Shaping a minibinder against a mannose-specific EIIAB protein

The binder covers one face of a short helix, where nonpolar side chains lie among charged ones, and reaches a nearby loop carrying an arginine and a histidine. That surface belongs to the mannose-specific EIIAB component of a clostridial phosphotransferase system, and the sequence here may be one domain of it.

Target: MLKIVRLDDRLVHGQLINNWCTYEDVTEIIVVNKEVAENDIRKTFIELSVPEDIKIIFCDTLKALELYEEECEYEDVIMVFGNPFEVLEFIEGGVKIKSLNLGGMSFKKDKEKINTNLYLDDKEIEALKKIADSGVEIEIRILPTDKKTEFFNTLKARRR

Starting binder, 73 residues: MTKREKEIKELMKKYVKEFRKKNGFEKSDVPKVLRYVFKQLREELNYYFDDDEFDLLEDLMVEVFEELEKEEQ

The two are predicted to dock like this:
């Protein structure tokens, strides 16, 4: 079952993702990022940050659609995306998800600060709006035990 | 670059060279070299790495591979 779809531009950090895997009883992580899928150094470092009993797969969005059909029937899965454009592409490929977890988007010049862990530009916010318009909850939590807050309510409060 | 980052980088170079010397250059694929280096770093430094430290280790390792490639030309 696809348990969590998470957005985090740092992708996988062992302590954070392991907390999510333990909380949701997840045994498999699918990292959906084309650049990382083609980078042996990054893949190996991510693998080393994750406990050995957790299966990890790296792929692009097209392969993620196949893996959704193939793996989520047999495994409890977290999918992690590095940007909202690939999440939108995945959903537009026909997968219906209930919720997207906003884990983190790093500081960059010219990005709007939403909170200490979320910096987004207008294109990223537009993509999140399209994702939400398809019926997906956009929720903010770093850890699974954190209080859930809704992204667009948070955005409205910051912009007043 | 901090003193600690320089020390880690020098250890990384040492362990890459050890692995390549023992296993041959052509069989020293990146995942195998990295697993060896990371295992040795954990044992030598005797502490855990948090998520931010893993990002730093990745950056340093890229630099190490680039520098070693220049030394071998």
């Amino acid at each position: 079952m696809l348990k969590i779809v998470r957005l985090d531009d740092r992708l996988v950090h062992g302590q954070l993702i392991n907390n999510w895997c333990t909380y949701e009883d997840v045994t498999e992580i699918i990292v959906v990022n084309k650049e990382v899928a083609e980078n042996d150094i990054r893949k190996t470092f991510i693998e080393l940050s994750v406990p050995e009993d957790i299966k990890i797969i790296f792929c692009d969005t097209l392969k993620a659609l196949e893996l959704y059909e193939e793996e989520c029937e047999y495994e409890d899965v977290i999918m992690v995306f590095g940007n909202p454009f690939e999440v939108l592409e995945f959903i537009e490929g026909g997968v219906k998800i209930k919720s997207l977890n906003l884990g983190g988007m790093s500081f960059k010049k010219d990005k709007e600060k939403i909170n200490t862990n979320l910096y987004l530009d207008d294109k990223e916010i537009e993509a999140l709006k399209k994702i939400a318009d398809s019926g997906v909850e956009i929720e903010i939590r770093i850890l699974p035990t954190d209080k859930k807050t809704e992204f667009f309510n948070t955005l409205k409060a910051r912009r007043r | 670059m901090t003193k600690r980052e320089k020390e880690i980088k020098e250890l990384m170079k040492k362990y890459v060279k050890e692995f390549r010397k023992k296993n041959g250059f052509e069989k020293s694929d990146v995942p195998k070299v990295l697993r060896y280096v990371f295992k040795q770093l954990r044992e030598e430094l005797n502490y855990y790495f948090d998520d931010d430290e893993f990002d730093l280790l990745e950056d340093l390792m890229v630099e190490v591979f680039e520098e070693l490639e220049k030394e071998e030309q």

All structures and binding outcomes here come from computation, not measurement.

The binder's second helix sets V30, L34 and F38 against the target's I41, T44, F45 and L48, while its R35 pairs with target E47. Its third helix adds nonpolar contacts and reaches the target's R10, H13, G14, Q15 and R42. Each mutant is built from the current lead, the best design so far, and every swap is in the binder.

Against the starting design, D55->N with E58->Q lowers predicted affinity. These third-helix acids form salt bridges with the target's R10 and R42, respectively, and the neutral amides leave no reliable bound pose. With both changed at once, we cannot tell whether either bridge matters on its own.

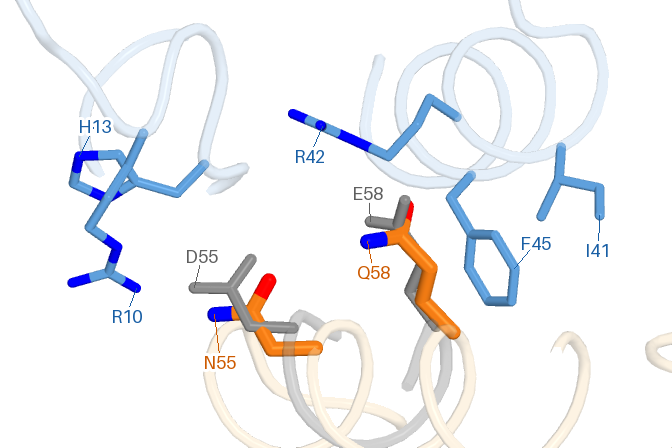
D55->N and E58->Q near target R10, R42 and F45, with old side chains gray, new ones orange and target residues blue. These views use one predicted model apiece and draw its polar contacts as dashes; the text counts only contacts that most of the models share.

The mutant carrying P31->Q and F38->A shows a decrease in predicted affinity, and the complex cannot be placed with confidence. In the second helix, P31 only grazes target T44, while F38 rests on L48. Alanine probably leaves that leucine uncovered, though the glutamine may share the blame.

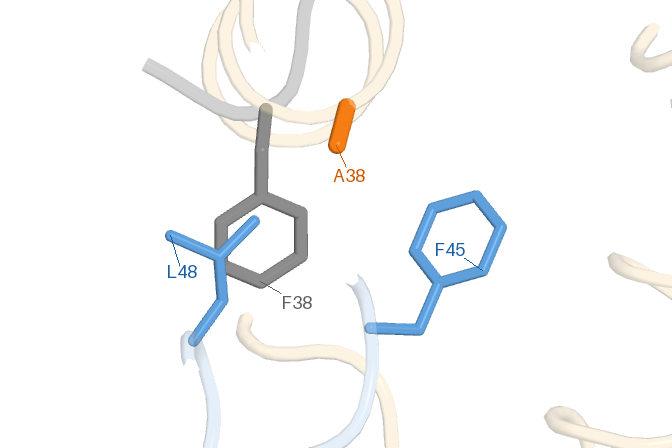
F38->A beside target F45 and L48.

With V30->I and F38->M, modelled binding improves. V30 lies against target I41, whereas I30 just brushes D40 and I41. M38 keeps the contact with target L48 and adds F45, perhaps because a flexible chain can settle where a rigid ring cannot. Neither swap is tested alone, and both pass into the current lead.

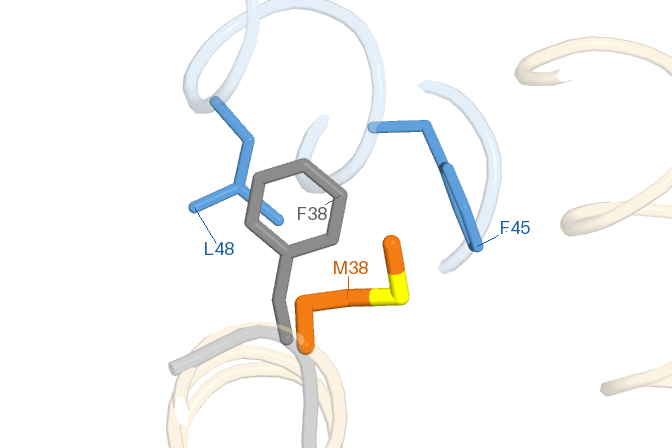
F38->M beside target F45 and L48.

Relative to that lead, D55->E with E58->P raises predicted affinity. The longer E55 keeps the salt bridge to target R10 and now also lies against it. P58 gives up the bridge to target R42 but still touches R42 and F45, while binder D51 loses its contacts with H13 and G14. Proline usually strains a helix, yet its compact nonpolar ring may suit this spot. The pair is kept, with the credit undivided.

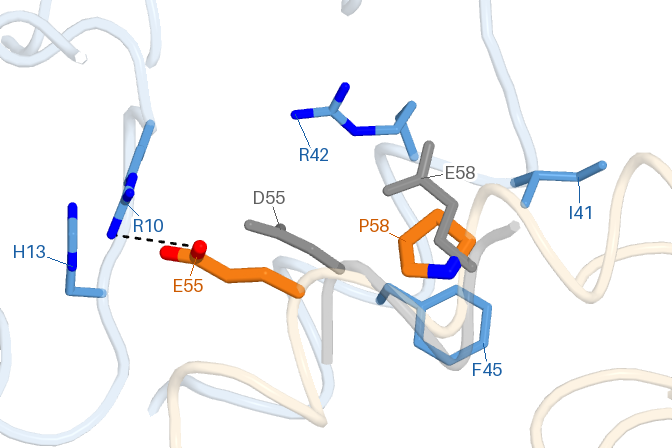
D55->E and E58->P near target R10, R42 and F45.

For the F25->K mutant, computed affinity increases. Position 25 sits in a binder loop, and neither residue makes a lasting contact with the target, so the interface does not explain the gain. K25 joins the current lead.

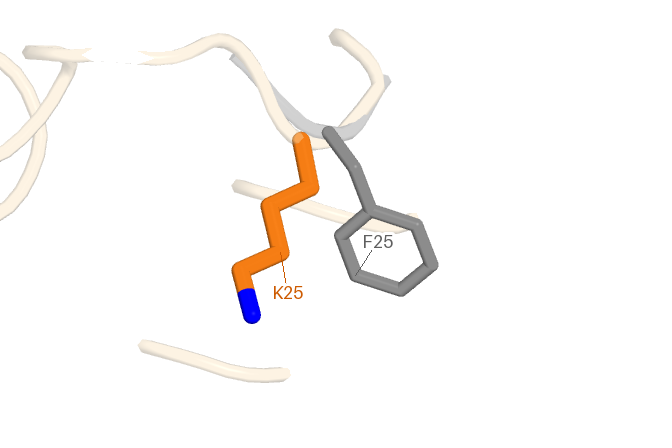
F25->K, with no target residue close enough to draw.

With L34->Y, predicted binding weakens. L34 spans the target's I41, T44 and F45, but tyrosine reaches only F45 and the binder shifts. Binder I30 and P31 pick up contacts with T44, while the R35 bridge to target E47 and the M38 contact with F45 disappear. The ring seems too bulky for this central seat.

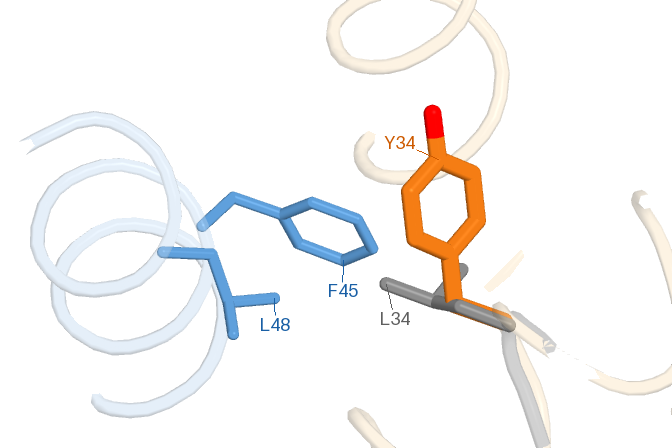
L34->Y near target F45 and L48, with the old binder laid onto the new pose.

Compared with the current lead, P31->L sharply lowers predicted affinity. The proline barely reaches target T44, yet leucine leaves no dependable pose. So light a contact hardly explains the loss. Proline may instead help shape the early part of the second helix, or fit where larger residues crowd.

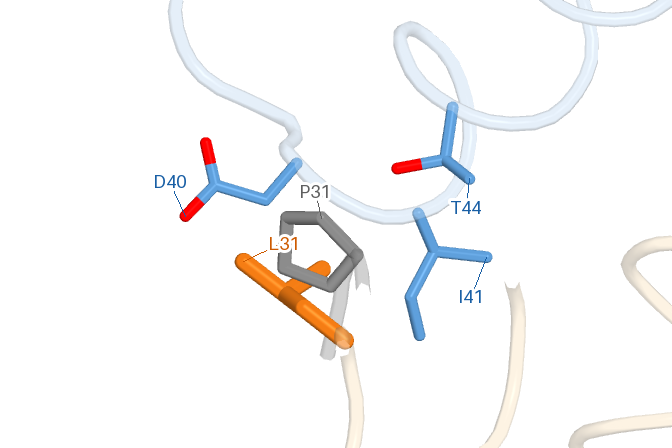
P31->L beside target D40, I41 and T44.

Predicted affinity falls steeply for the mutant with P31->V and L34->F, and no convincing complex forms. It gives up both the proline near target T44 and the leucine spanning I41, T44 and F45. Each position has already suffered from a single swap, so either could be responsible.

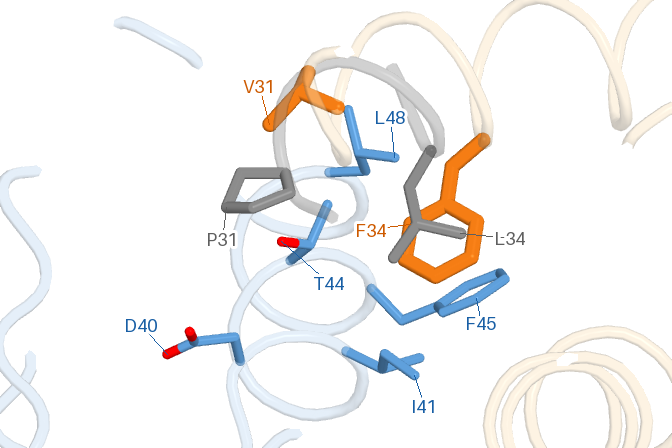
P31->V and L34->F near target I41, T44 and F45.

With F54->N, modelled binding becomes much weaker. From the third helix, F54 presses on the target's F45 and S49, whereas asparagine holds no steady contact. A contact gained between binder V62 and target I41 does not compensate. A small polar side chain apparently cannot replace the ring's broad nonpolar surface.

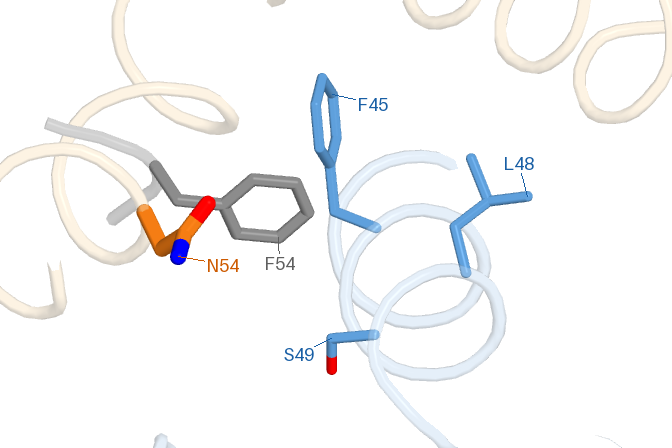
F54->N beside target F45, L48 and S49.

Taken together, M38->E and E55->D cut predicted affinity heavily and leave the pose uncertain. Aspartate at 55 already paired with target R10 in the starting design, which makes the other swap the likelier culprit. It puts a charge where methionine covers target F45 and L48, and burying an unpaired charge is costly.

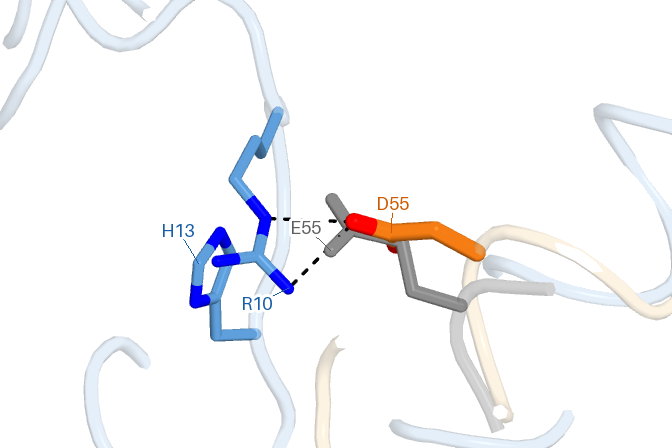
E55->D near target R10 and H13.

The P31->Y mutant's computed affinity drops a long way. A large aromatic replaces the proline's glancing touch on target T44, and no trustworthy pose remains. As with leucine, crowding or altered backbone shape could be the cause.

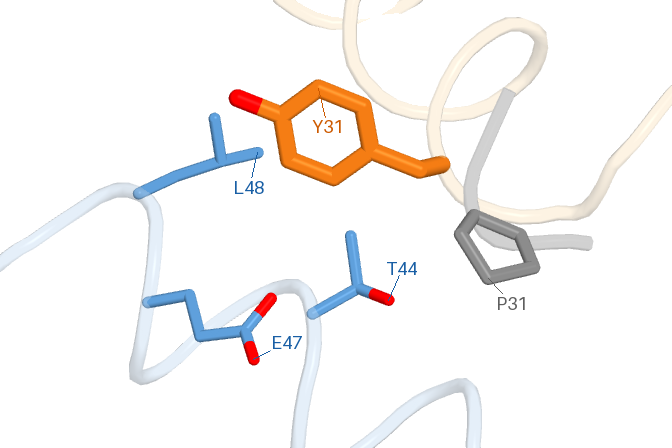
P31->Y near target T44, E47 and L48.

With L34->M and L57->F, predicted binding weakens greatly, and the binder finds no settled position. Both leucines touch target F45, from different helices, and L34 also meets I41 and T44. Both replacements are nonpolar, which suggests that shape matters here too, although their effects cannot be separated.

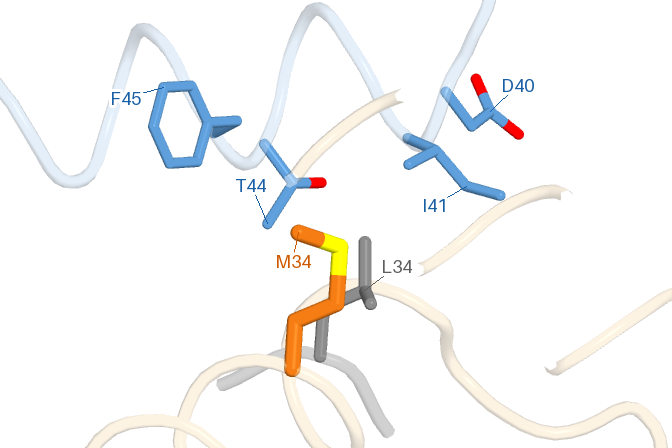
L34->M beside target I41, T44 and F45.

Set against the current lead, D51->Y lowers predicted affinity severely. D51 sits early in the third helix and touches target H13, and with tyrosine there is no credible pose to inspect. This polar corner may lack room for a ring, or the acid may help stabilize the binder's helix.

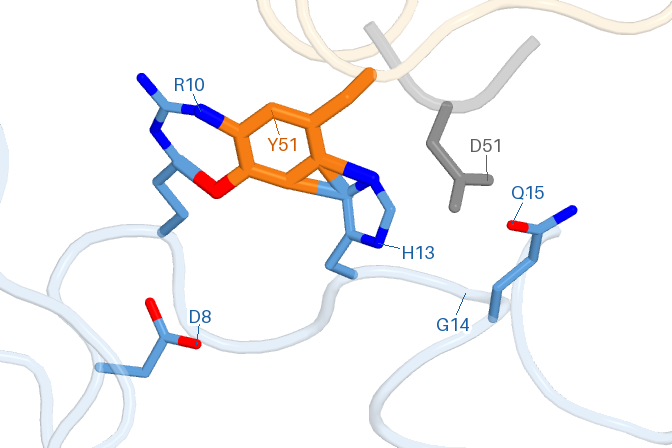
D51->Y near target R10, H13, G14 and Q15.

The L57->W mutant shows a large decrease in modelled affinity, again without a reliable pose. L57 is one of several binder side chains gathered around target F45, and tryptophan probably overfills that shared space. This would also fit the earlier result involving F57.

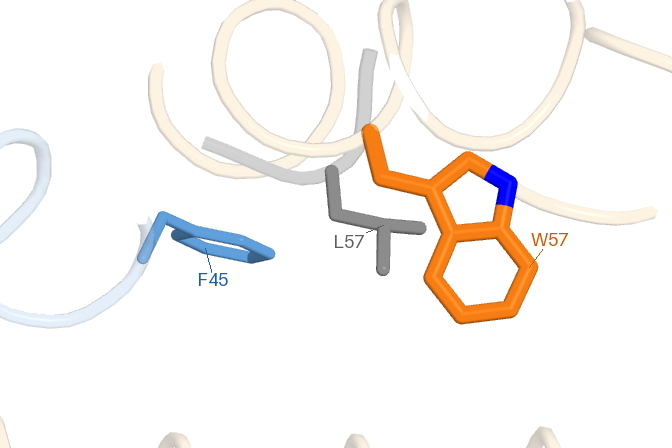
L57->W beside target F45.

With L45->E and P58->L, predicted binding is far weaker and the complex is poorly defined. The binder's own L45, in the second helix, has no stable target contact, while P58 rests on the target's F45. Glutamate could disturb the binder's fold, or leucine could crowd the interface, and this mutant cannot distinguish the two.

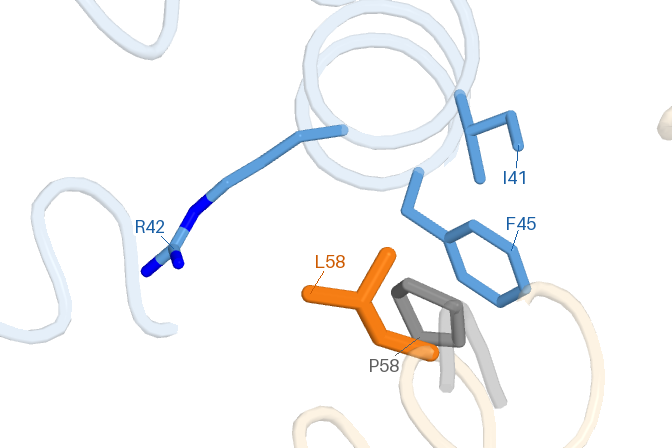
P58->L near target I41, R42 and F45.

With the current lead as the baseline, L34->I raises predicted affinity. Isoleucine touches the same target residues as leucine, I41, T44 and F45, so no new partner accounts for the gain. It is the same size but branches closer to the backbone, which may give a snugger fit. I34 is carried forward.

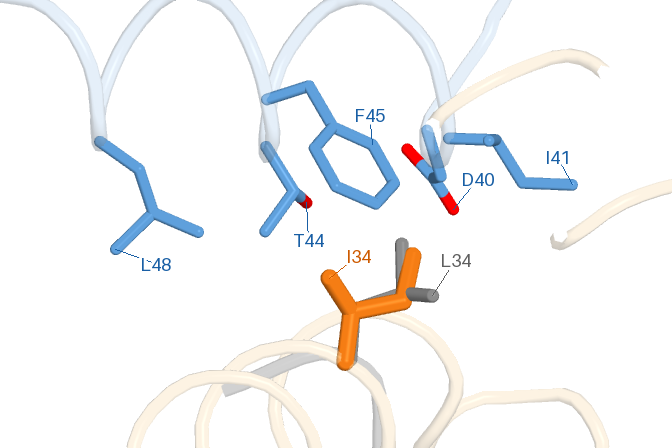
L34->I beside target I41, T44 and F45.

The E55->Q mutant's predicted affinity is about unchanged. Glutamine loses the salt bridge to target R10 but still lies against that arginine. This suggests that reach and contact matter more than charge here, as can happen when an ion pair is exposed to water. The current lead keeps E55.

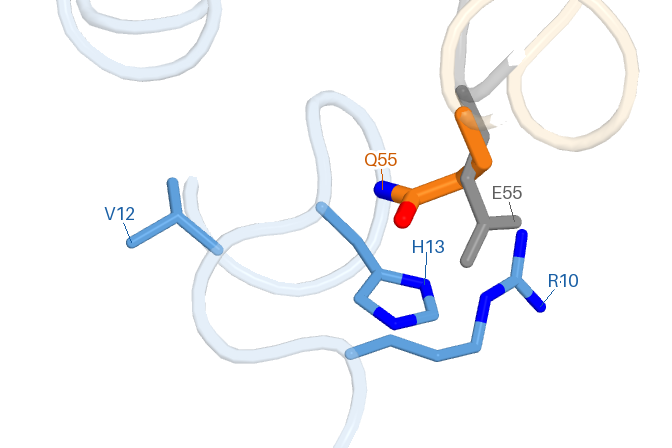
E55->Q near target R10, V12 and H13.

With P31->Y, this time alongside I34, modelled binding weakens. In this lead the proline rests on target D40. Tyrosine meets T44 instead, and binder R35 loses its bridge to target E47. The penalty is milder than before, but proline is still preferred, perhaps because a larger residue disturbs how the helix sits.

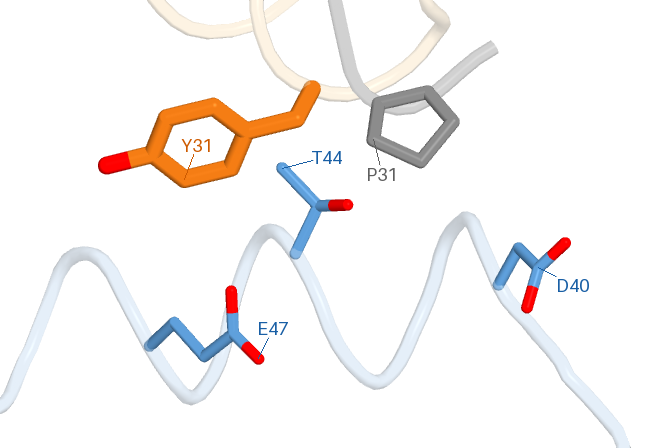
P31->Y near target D40, T44 and E47.

Finally, F54->Y keeps predicted affinity near that of the current lead. Phenylalanine touches the target's F45, L48 and S49. Tyrosine loses L48, keeps the other two and adds a hydrogen bond to the backbone of F45. The trade appears even, and F54 stays.

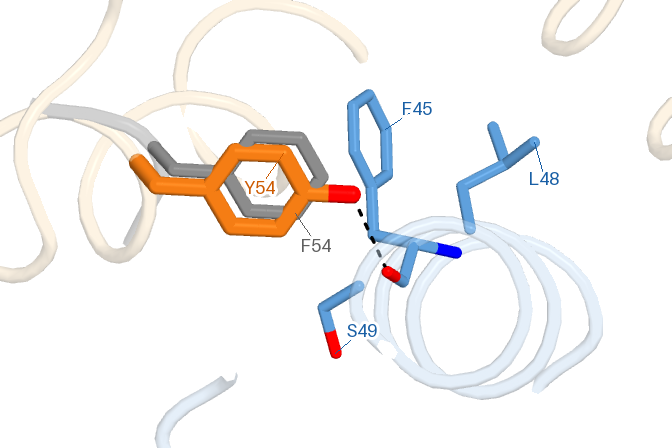
F54->Y beside target F45, L48 and S49.

The best design overall carries F25->K, V30->I, L34->I, F38->M, D55->E and E58->P. It is predicted to bind far better than the starting design, and its modelled interface is a confident one.

Final binder: MTKREKEIKELMKKYVKEFRKKNGKEKSDIPKVIRYVMKQLREELNYYFDDDEFELLPDLMVEVFEELEKEEQ

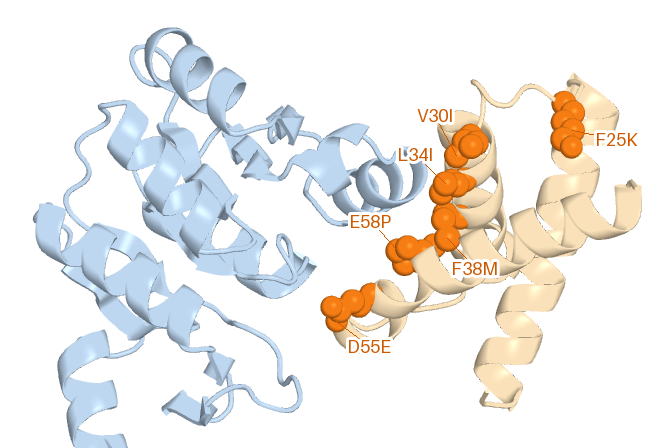
The final complex, with the target pale blue, the binder pale orange and the side chains changed from the start as orange spheres.

The predictions favor a closely fitted nonpolar surface around the target's F45, I41 and L48. Binder I34, M38, F54, L57, P58 and M61 surround F45, while I30, I34, V62 and F65 cover I41. Position 34 does best with isoleucine, 54 with phenylalanine or tyrosine, and 57 with leucine. Methionine at 38 and proline at 58 are also favored, though each arrived with a second swap.

Around the rim, the predictions favor proline at 31, aspartate at 51 near target Q15, and glutamate or glutamine at 55 against target R10. Binder R35 pairs with target E47 but is never swapped, and lysine is preferred to phenylalanine at 25, away from the interface. They argue against bulky rings at 31, 34, 51 and 57, a small polar residue at 54, and probably alanine or an acid at 38. On this surface, fit appears to count for more than added bulk.